The site on response regulator rcp1, from Bacteroidota, poses a mixed chemical problem. Aromatic and aliphatic side chains lie among exposed backbone groups and charged residues, so a binder has to cover greasy surface while satisfying the polar atoms it cuts off from water.

Target sequence: MNKNGAIVVVEDDIDDQEMFKDVFSELNYKNEIIFCSDGQQALNYLTATAAEPFIVFSDINMPNLNGIELRKQIHENENIRIKTIPYLFFTTSAEHDAVVEAYSKSIQGFFIKPSSYNDLKDVLKTIIEYWQKCESPIYVK

The starting design is a 76-residue, three-helix minibinder: SEKEKREKELKEIAKQILELVLKNSDPEDAEINELADQALAIYVNVKMGRIENKIDFYLETAKEIKEKLKEEIKKQ

Predicted complex (target, then binder):
Amino acid sequence: MNKNGAIVVVEDDIDDQEMFKDVFSELNYKNEIIFCSDGQQALNYLTATAAEPFIVFSDINMPNLNGIELRKQIHENENIRIKTIPYLFFTTSAEHDAVVEAYSKSIQGFFIKPSSYNDLKDVLKTIIEYWQKCESPIYVK
Amino acid sequence: SEKEKREKELKEIAKQILELVLKNSDPEDAEINELADQALAIYVNVKMGRIENKIDFYLETAKEIKEKLKEEIKKQ
Repeated sequence: MNKNGAIVVVEDDIDDQEMFKDVFSELNYKNEIIFCSDGQQALNYLTATAAEPFIVFSDINMPNLNGIELRKQIHENENIRIKTIPYLFFTTSAEHDAVVEAYSKSIQGFFIKPSSYNDLKDVLKTIIEYWQKCESPIYVK
Repeated sequence: SEKEKREKELKEIAKQILELVLKNSDPEDAEINELADQALAIYVNVKMGRIENKIDFYLETAKEIKEKLKEEIKKQ
């Protein structure tokens, strides 16, 4: 896991992209923030990047390769290094239960997308701080 | 209330999964990381008060995640 790698945000809504950008700026993370507007753009970035990303946040419903199809194509990719990156999916509250039931066997993290800046900040901070701690106890000596 | 009791149980199970991952896992184990992603999603959604319906489904899912995690750790 590359804690200093890029934070990749796959989000087609420009207003939501700006909210992510503002939250990461306030939290003062030093990671590069990469925005992709659809799943194909994200796939191209993830397969071409020279440095391993830290984490991927993705909407499920996107044009040109939805988030679930993106994760599936990455998982089937023989390049194993990109398979260990955390992939986290945002759903609307209206579709969350149906998505979890439909994809419960796929072993993916589904988050209900926050509607406020402060809720988004709290969610993103909790997720990132968990994965920043998760690097192997073997390496923290 | 019964709902509050089940939500507390769900949050605690998710927290236990996340702590187990931190103590016992190889950070390059993709299957353990995916189980951690699911548990983190449950923990966050419960903490934010976002799981109103189907609490029993999420409880069952969290218990399954915990059992799968224990099996994956044994493979290490």

Structures and outcomes here are computed, not measured, with each change in binding reflecting how a structure prediction model rates that variant's interface. Every round mutates the current lead, meaning the best design so far, and is compared with it.

## Round 1: L18E

L18, on the binder's first helix, rests against target Y130. Replacing it with glutamate is predicted to weaken binding. The model cannot place the variant reliably, so its contacts are unknown, but a carboxylate is probably a poor substitute for leucine against an aromatic ring.

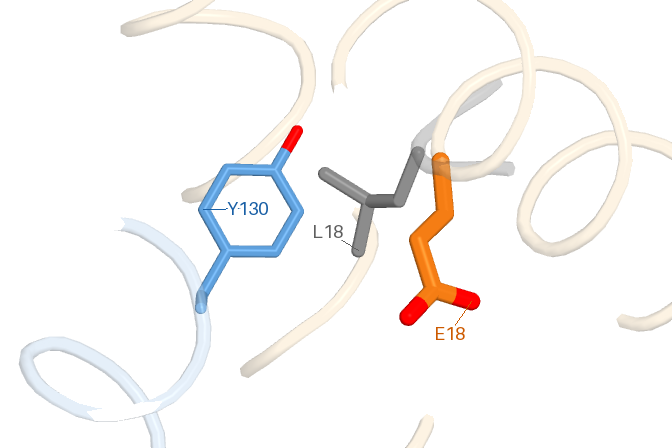
L18E beside target Y130, with the old side chain in gray, the new one in orange and the target in blue. Throughout, dashed lines are the polar contacts of just the one model drawn; the discussion ignores those that don't recur across predictions.

## Round 2: R50W

R50W puts tryptophan in the loop after the binder's second helix, where arginine touches target I112. Predicted binding weakens, and no dependable bound arrangement emerges. The rigid indole may be too bulky for a spot that a flexible arginine can adapt to.

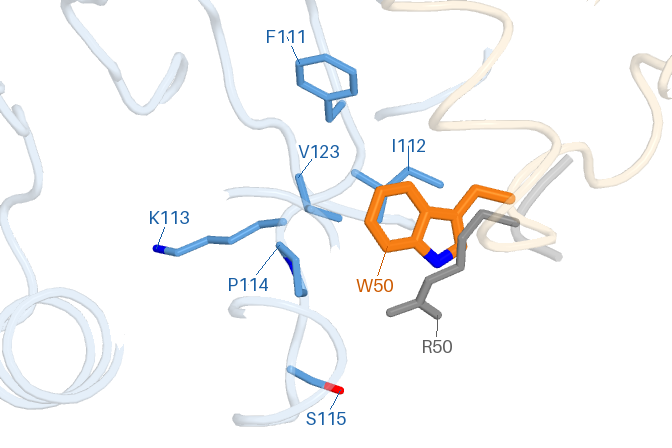
R50W with target F111 through S115 and V123.

## Round 3: L40N

L40, midway along the binder's second helix, lies against target F111, I127 and Y130, and here becomes asparagine. The mutation is expected to weaken binding. The variant's placement is uncertain, plausibly because a shorter, polar amide covers this hydrophobic patch badly and is costly to strip of water.

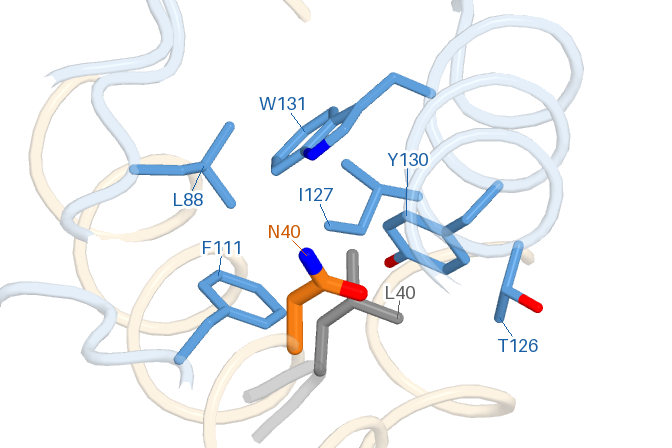
L40N laid onto the earlier design's pose, among target L88, F111, I127, Y130 and W131.

## Round 4: A41V/F57V/Y58F

Binder A41, on the second helix, sits against target G109, F110 and F111. On the third helix, F57 touches target V100 and E101, while Y58 contacts V100 and hydrogen-bonds to target H96 and D97. Together the mutations are predicted to weaken binding, leaving the starting design as the current lead. No trustworthy complex results. Valine may crowd the target loop, and phenylalanine lacks the hydrogen-bonding hydroxyl, but the effects cannot be separated.

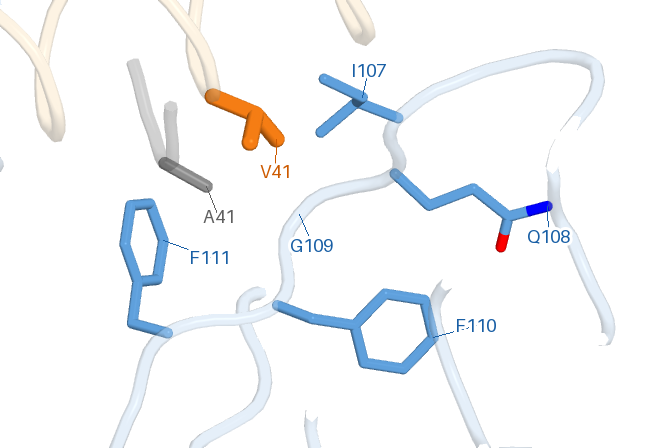
A41V with target I107 through F111.

## Round 5: Q38Y

Q38, on the binder's second helix, touches target I107 and Q108. Tyrosine here is predicted to strengthen binding greatly, and the variant becomes the current lead. Y38 keeps both contacts and also reaches target G109. Its broad, flat ring likely covers this loop better than a flexible glutamine does.

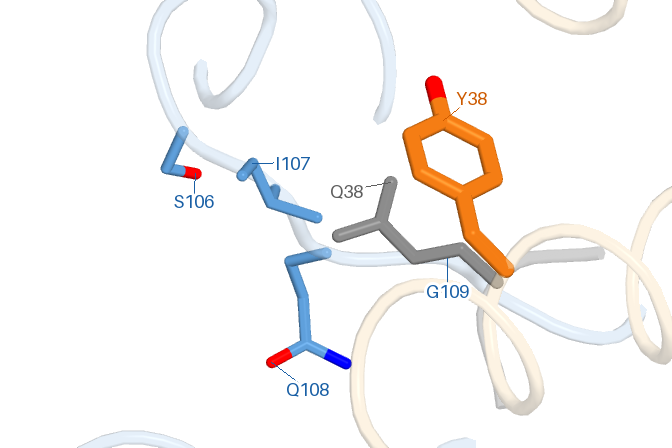
Q38Y with target S106, I107, Q108 and G109.

## Round 6: A30E

A30E adds an acid early in the binder's second helix, where alanine makes no consistent target contact in the current lead. Modelled binding weakens sharply. E30 touches target T84, and binder L40 gains contact with target W131, neither of which explains the loss. One possibility is that the charge approaches the target without a compensating partner.

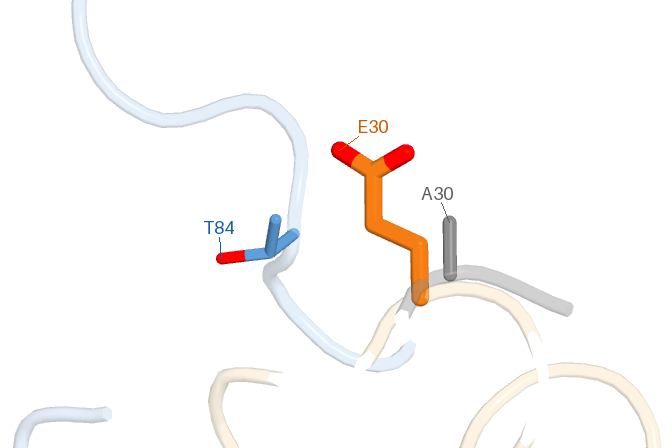
A30E beside target T84.

## Round 7: N33Q/D37N/F57Y

On the binder's second helix, N33 touches target W131 and D37 touches target L88; on the third, F57 meets target V100. The combination is predicted to strengthen binding, and all three mutations are carried forward.

Q33 hydrogen-bonds to the backbone of target T84 and lies against P86 and W131. N37 keeps target L88 and adds packing and a hydrogen bond with W131, while Y57 only grazes target V100 and S104. Binder E28 and I65 pick up target M1 and I107, respectively. Longer reach at 33 and removal of charge beside hydrophobic residues at 37 are plausible causes, though neither is tested alone.

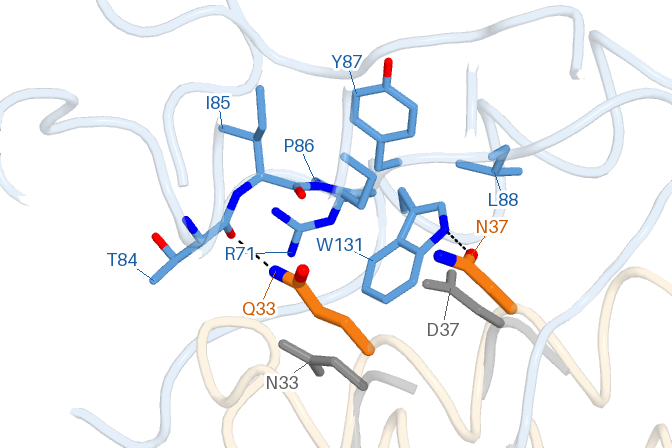
D37N and N33Q with target residues including T84, P86, L88 and W131.

## Round 8: N45W

Binder N45, on the second helix, hydrogen-bonds to the backbone of target F110 and I112. Swapping it for tryptophan leaves predicted binding about the same, so asparagine stays. W45 loses those bonds but leans on target H96 and I112. Binder K54 gains a salt bridge to target D97, and binder A41 loses target F110. The gains and losses may simply cancel.

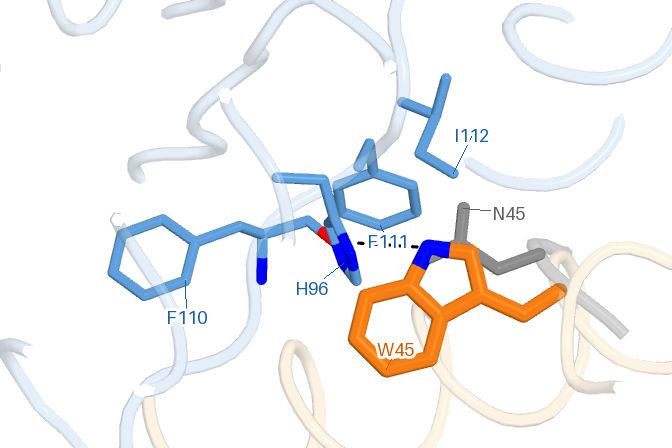
N45W with target H96, F110, F111 and I112.

## Round 9: A30Q

Binder A30, now just brushing target H75, becomes glutamine. The model predicts essentially unchanged binding, and the current lead stands. Q30 lies against H75 and hydrogen-bonds to it, but such a bond at the rim may be worth little more than the bonds to water it replaces.

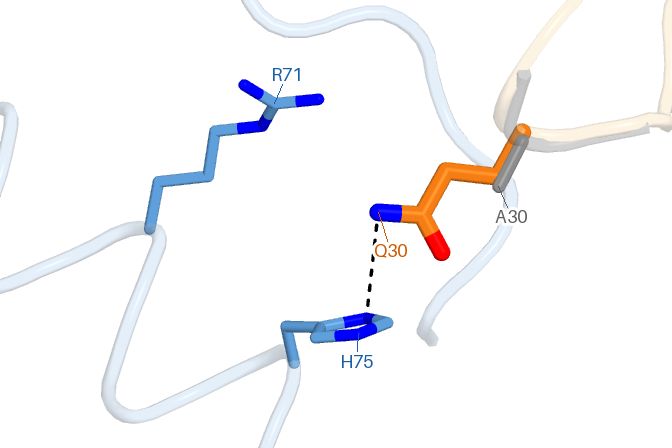
A30Q with target R71 and H75.

## Round 10: D26F/A41I/K54H

Two of these binder positions are in loops: D26 skims target P137, and K54 touches target D97. Between them in sequence, A41 sits on target G109, F110 and F111. The set is predicted to weaken binding severely, and the model finds no convincing way to dock it. As in round 4, a branched residue at 41 may crowd the target backbone, although either loop mutation could also be responsible.

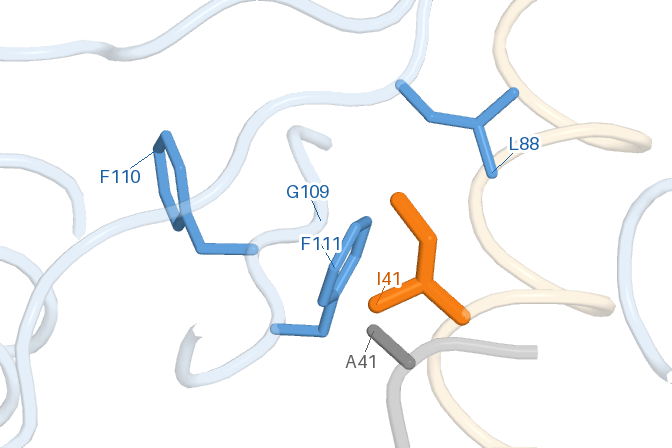
A41I with target L88, G109, F110 and F111.

## Round 11: Y38Q

Y38Q restores the original glutamine where the binder's tyrosine covers target I107, Q108 and G109. A large weakening of binding is predicted, so tyrosine remains. Q38 holds Q108 and G109 but loses I107. Binder I65 also loses target I107, and L22 loses target K133, despite added packing by binder Y57 and Y58. This mirrors round 5 and suggests that covering I107 is part of the ring's value.

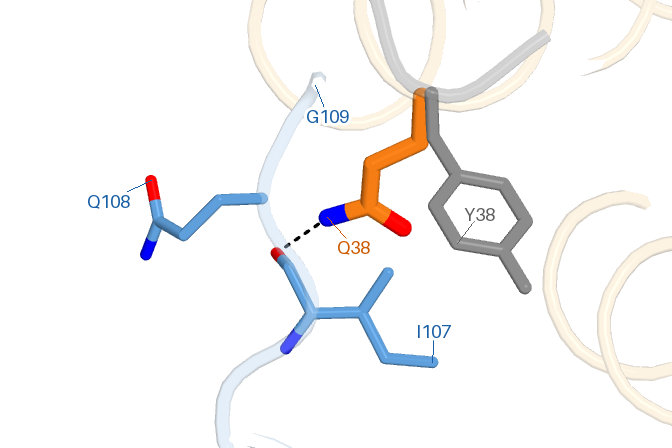
Y38Q with target I107, Q108 and G109.

## Round 12: R50L

In the current lead, loop residue R50 touches target I112 and hydrogen-bonds to target S93. Changing it to leucine is predicted to strengthen binding, and the mutation is kept. L50 gives up the hydrogen bond but stays on I112, while binder K68 gains target I107. Taken with round 2, this suggests that a medium-sized aliphatic side chain suits I112 better than a charged or very large one.

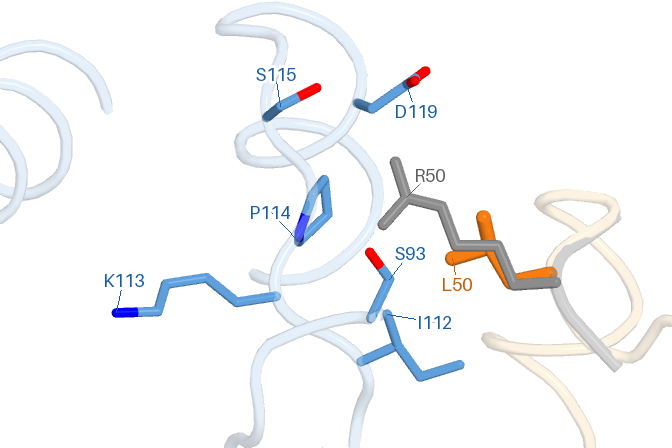
R50L with target S93, I112 through S115 and D119.

## Round 13: S25A

S25A removes a hydroxyl from the binder's first loop, where serine has only glancing contact with target P137. Computed binding strengthens, making this the current lead. A25 has no persistent target contact, but binder N37 gains a hydrogen bond to the backbone of target Y87. The effect may be indirect, perhaps through the shape of the loop.

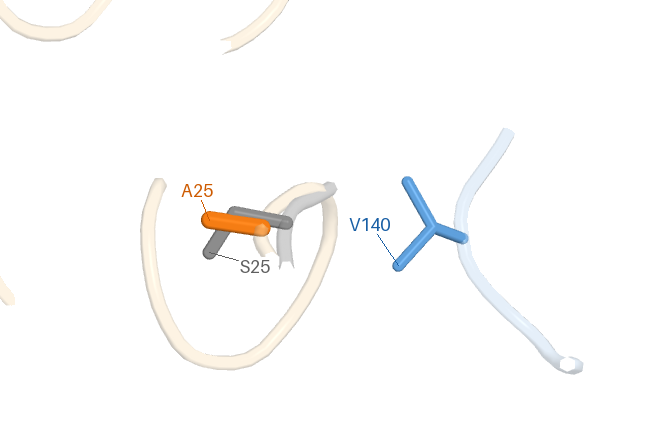
S25A with target V140.

## Round 14: K54M

Binder loop residue K54 lies against target D97. With methionine in its place, expected binding holds level, and lysine is retained. M54 keeps D97 and adds target V100, while binder D26 loses target P137. The positive charge seems dispensable here.

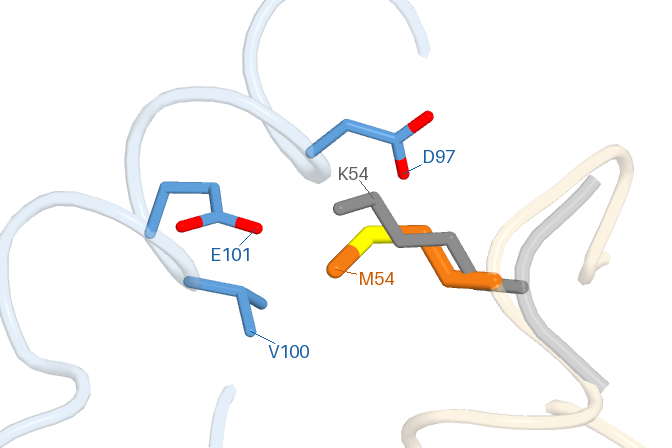
K54M with target D97, V100 and E101.

## Round 15: A30E/K54M/T61R

Of these binder residues, K54 touches target D97, whereas A30 and third-helix T61 have no lasting target contact. The trio makes no appreciable difference to predicted binding and is not adopted. E30 hydrogen-bonds to target H75, M54 touches target D97 and V100, and R61 bonds to the backbone of target S106. Binder E34 also gains packing on target R71 and I107. The cost of desolvating the new charges may offset these contacts.

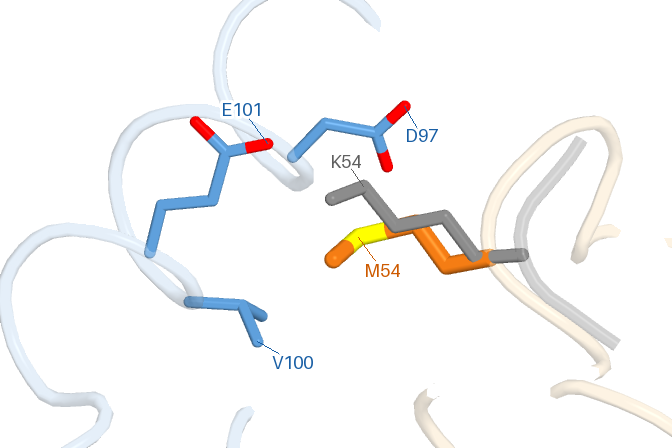
K54M, one of the round's mutations, with target D97, V100 and E101.

## Round 16: A30E

Glutamate alone now replaces binder A30, which still lacks a regular partner on the target. This is predicted to weaken binding, so alanine stays. Yet E30 forms a salt bridge with target R71 and a hydrogen bond with H75, and binder K54 pairs with target E101. The contacts do not account for the result; the accompanying mutations in round 15 apparently masked the penalty.

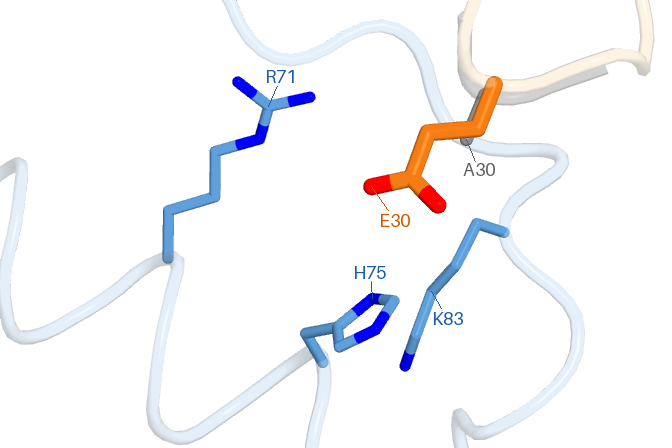
A30E with target R71, H75 and K83.

## Round 17: M48R

M48, at the end of the binder's second helix, rests on target D119 and V123. Arginine is predicted neither to strengthen nor to weaken binding, and is not kept. R48 retains V123, forms a salt bridge with D119 and bonds to the backbone of target I112. Binder Y58 loses its hydrogen bond to target H96, possibly balancing those gains.

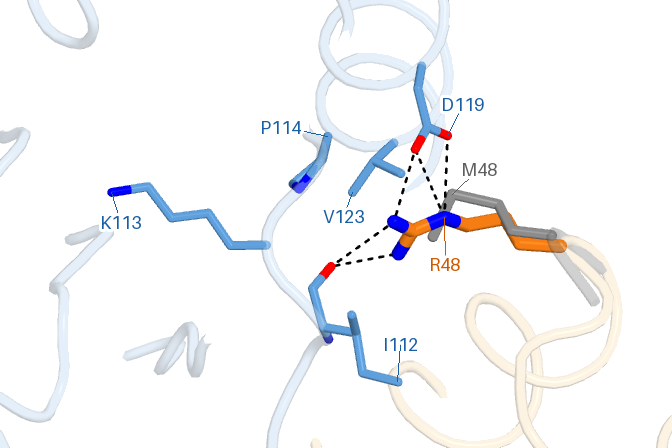
M48R with target I112, K113, P114, D119 and V123.

## Round 18: M48R/T61R/I65V

Binder M48 contacts target D119 and V123; on the third helix, T61 has no stable target contact and I65 only just reaches target I107. Predicted binding is much the same with all three mutated, and the current lead stands. R48 bonds to the backbone of target I112 and touches P114 and V123, R61 bonds to the backbone of target S104 and S106, and V65 settles against I107. Immobilizing flexible arginines may cost about what their bonds return.

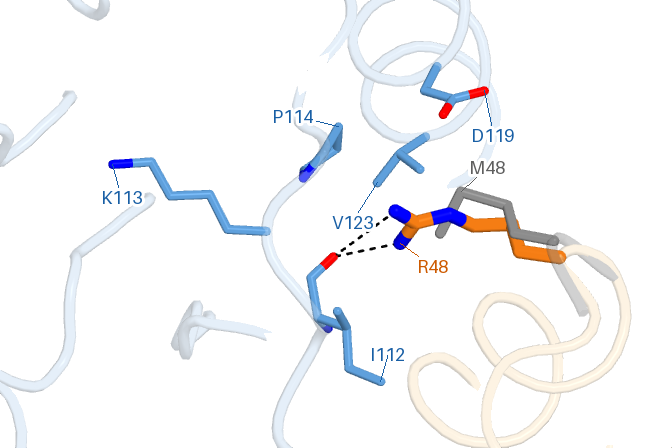
M48R, one of the round's mutations, with target I112, K113, P114, D119 and V123.

## What the predictions favor

The best design is the round 13 variant, S25A/N33Q/D37N/Q38Y/R50L/F57Y. Its interface is modelled with confidence, and it is predicted to bind far more strongly than the starting design.

Final sequence: SEKEKREKELKEIAKQILELVLKNADPEDAEIQELANYALAIYVNVKMGLIENKIDYYLETAKEIKEKLKEEIKKQ

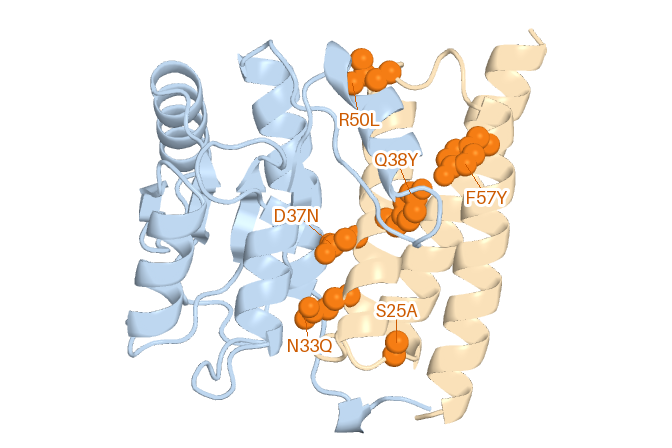
The final complex, with the target in pale blue, the binder in pale orange and side chains that differ from the start as orange spheres.

The binder's second helix carries most of the interface. The predictions favor tyrosine at 38 over target I107 to G109, the clearest single gain. They also favor leucine at 40 against target F111, Y130 and W131, at 18 against target Y130, and at 50 against target I112. Alanine is preferred to serine at 25. Neutral amides at 33 and 37 can bond to the target's backbone and W131, although their support comes from a combined mutation.

The predictions argue against glutamate at binder positions 18 and 30, asparagine at 40 and tryptophan at 50. Position 41 is probably best kept small, though larger residues appear only in combinations. The replacements tried at 45, 48, 54, 61 and 65 make new contacts without a predicted gain, so well-fitted hydrophobic coverage appears to count for more on this target than extra contacts around the rim.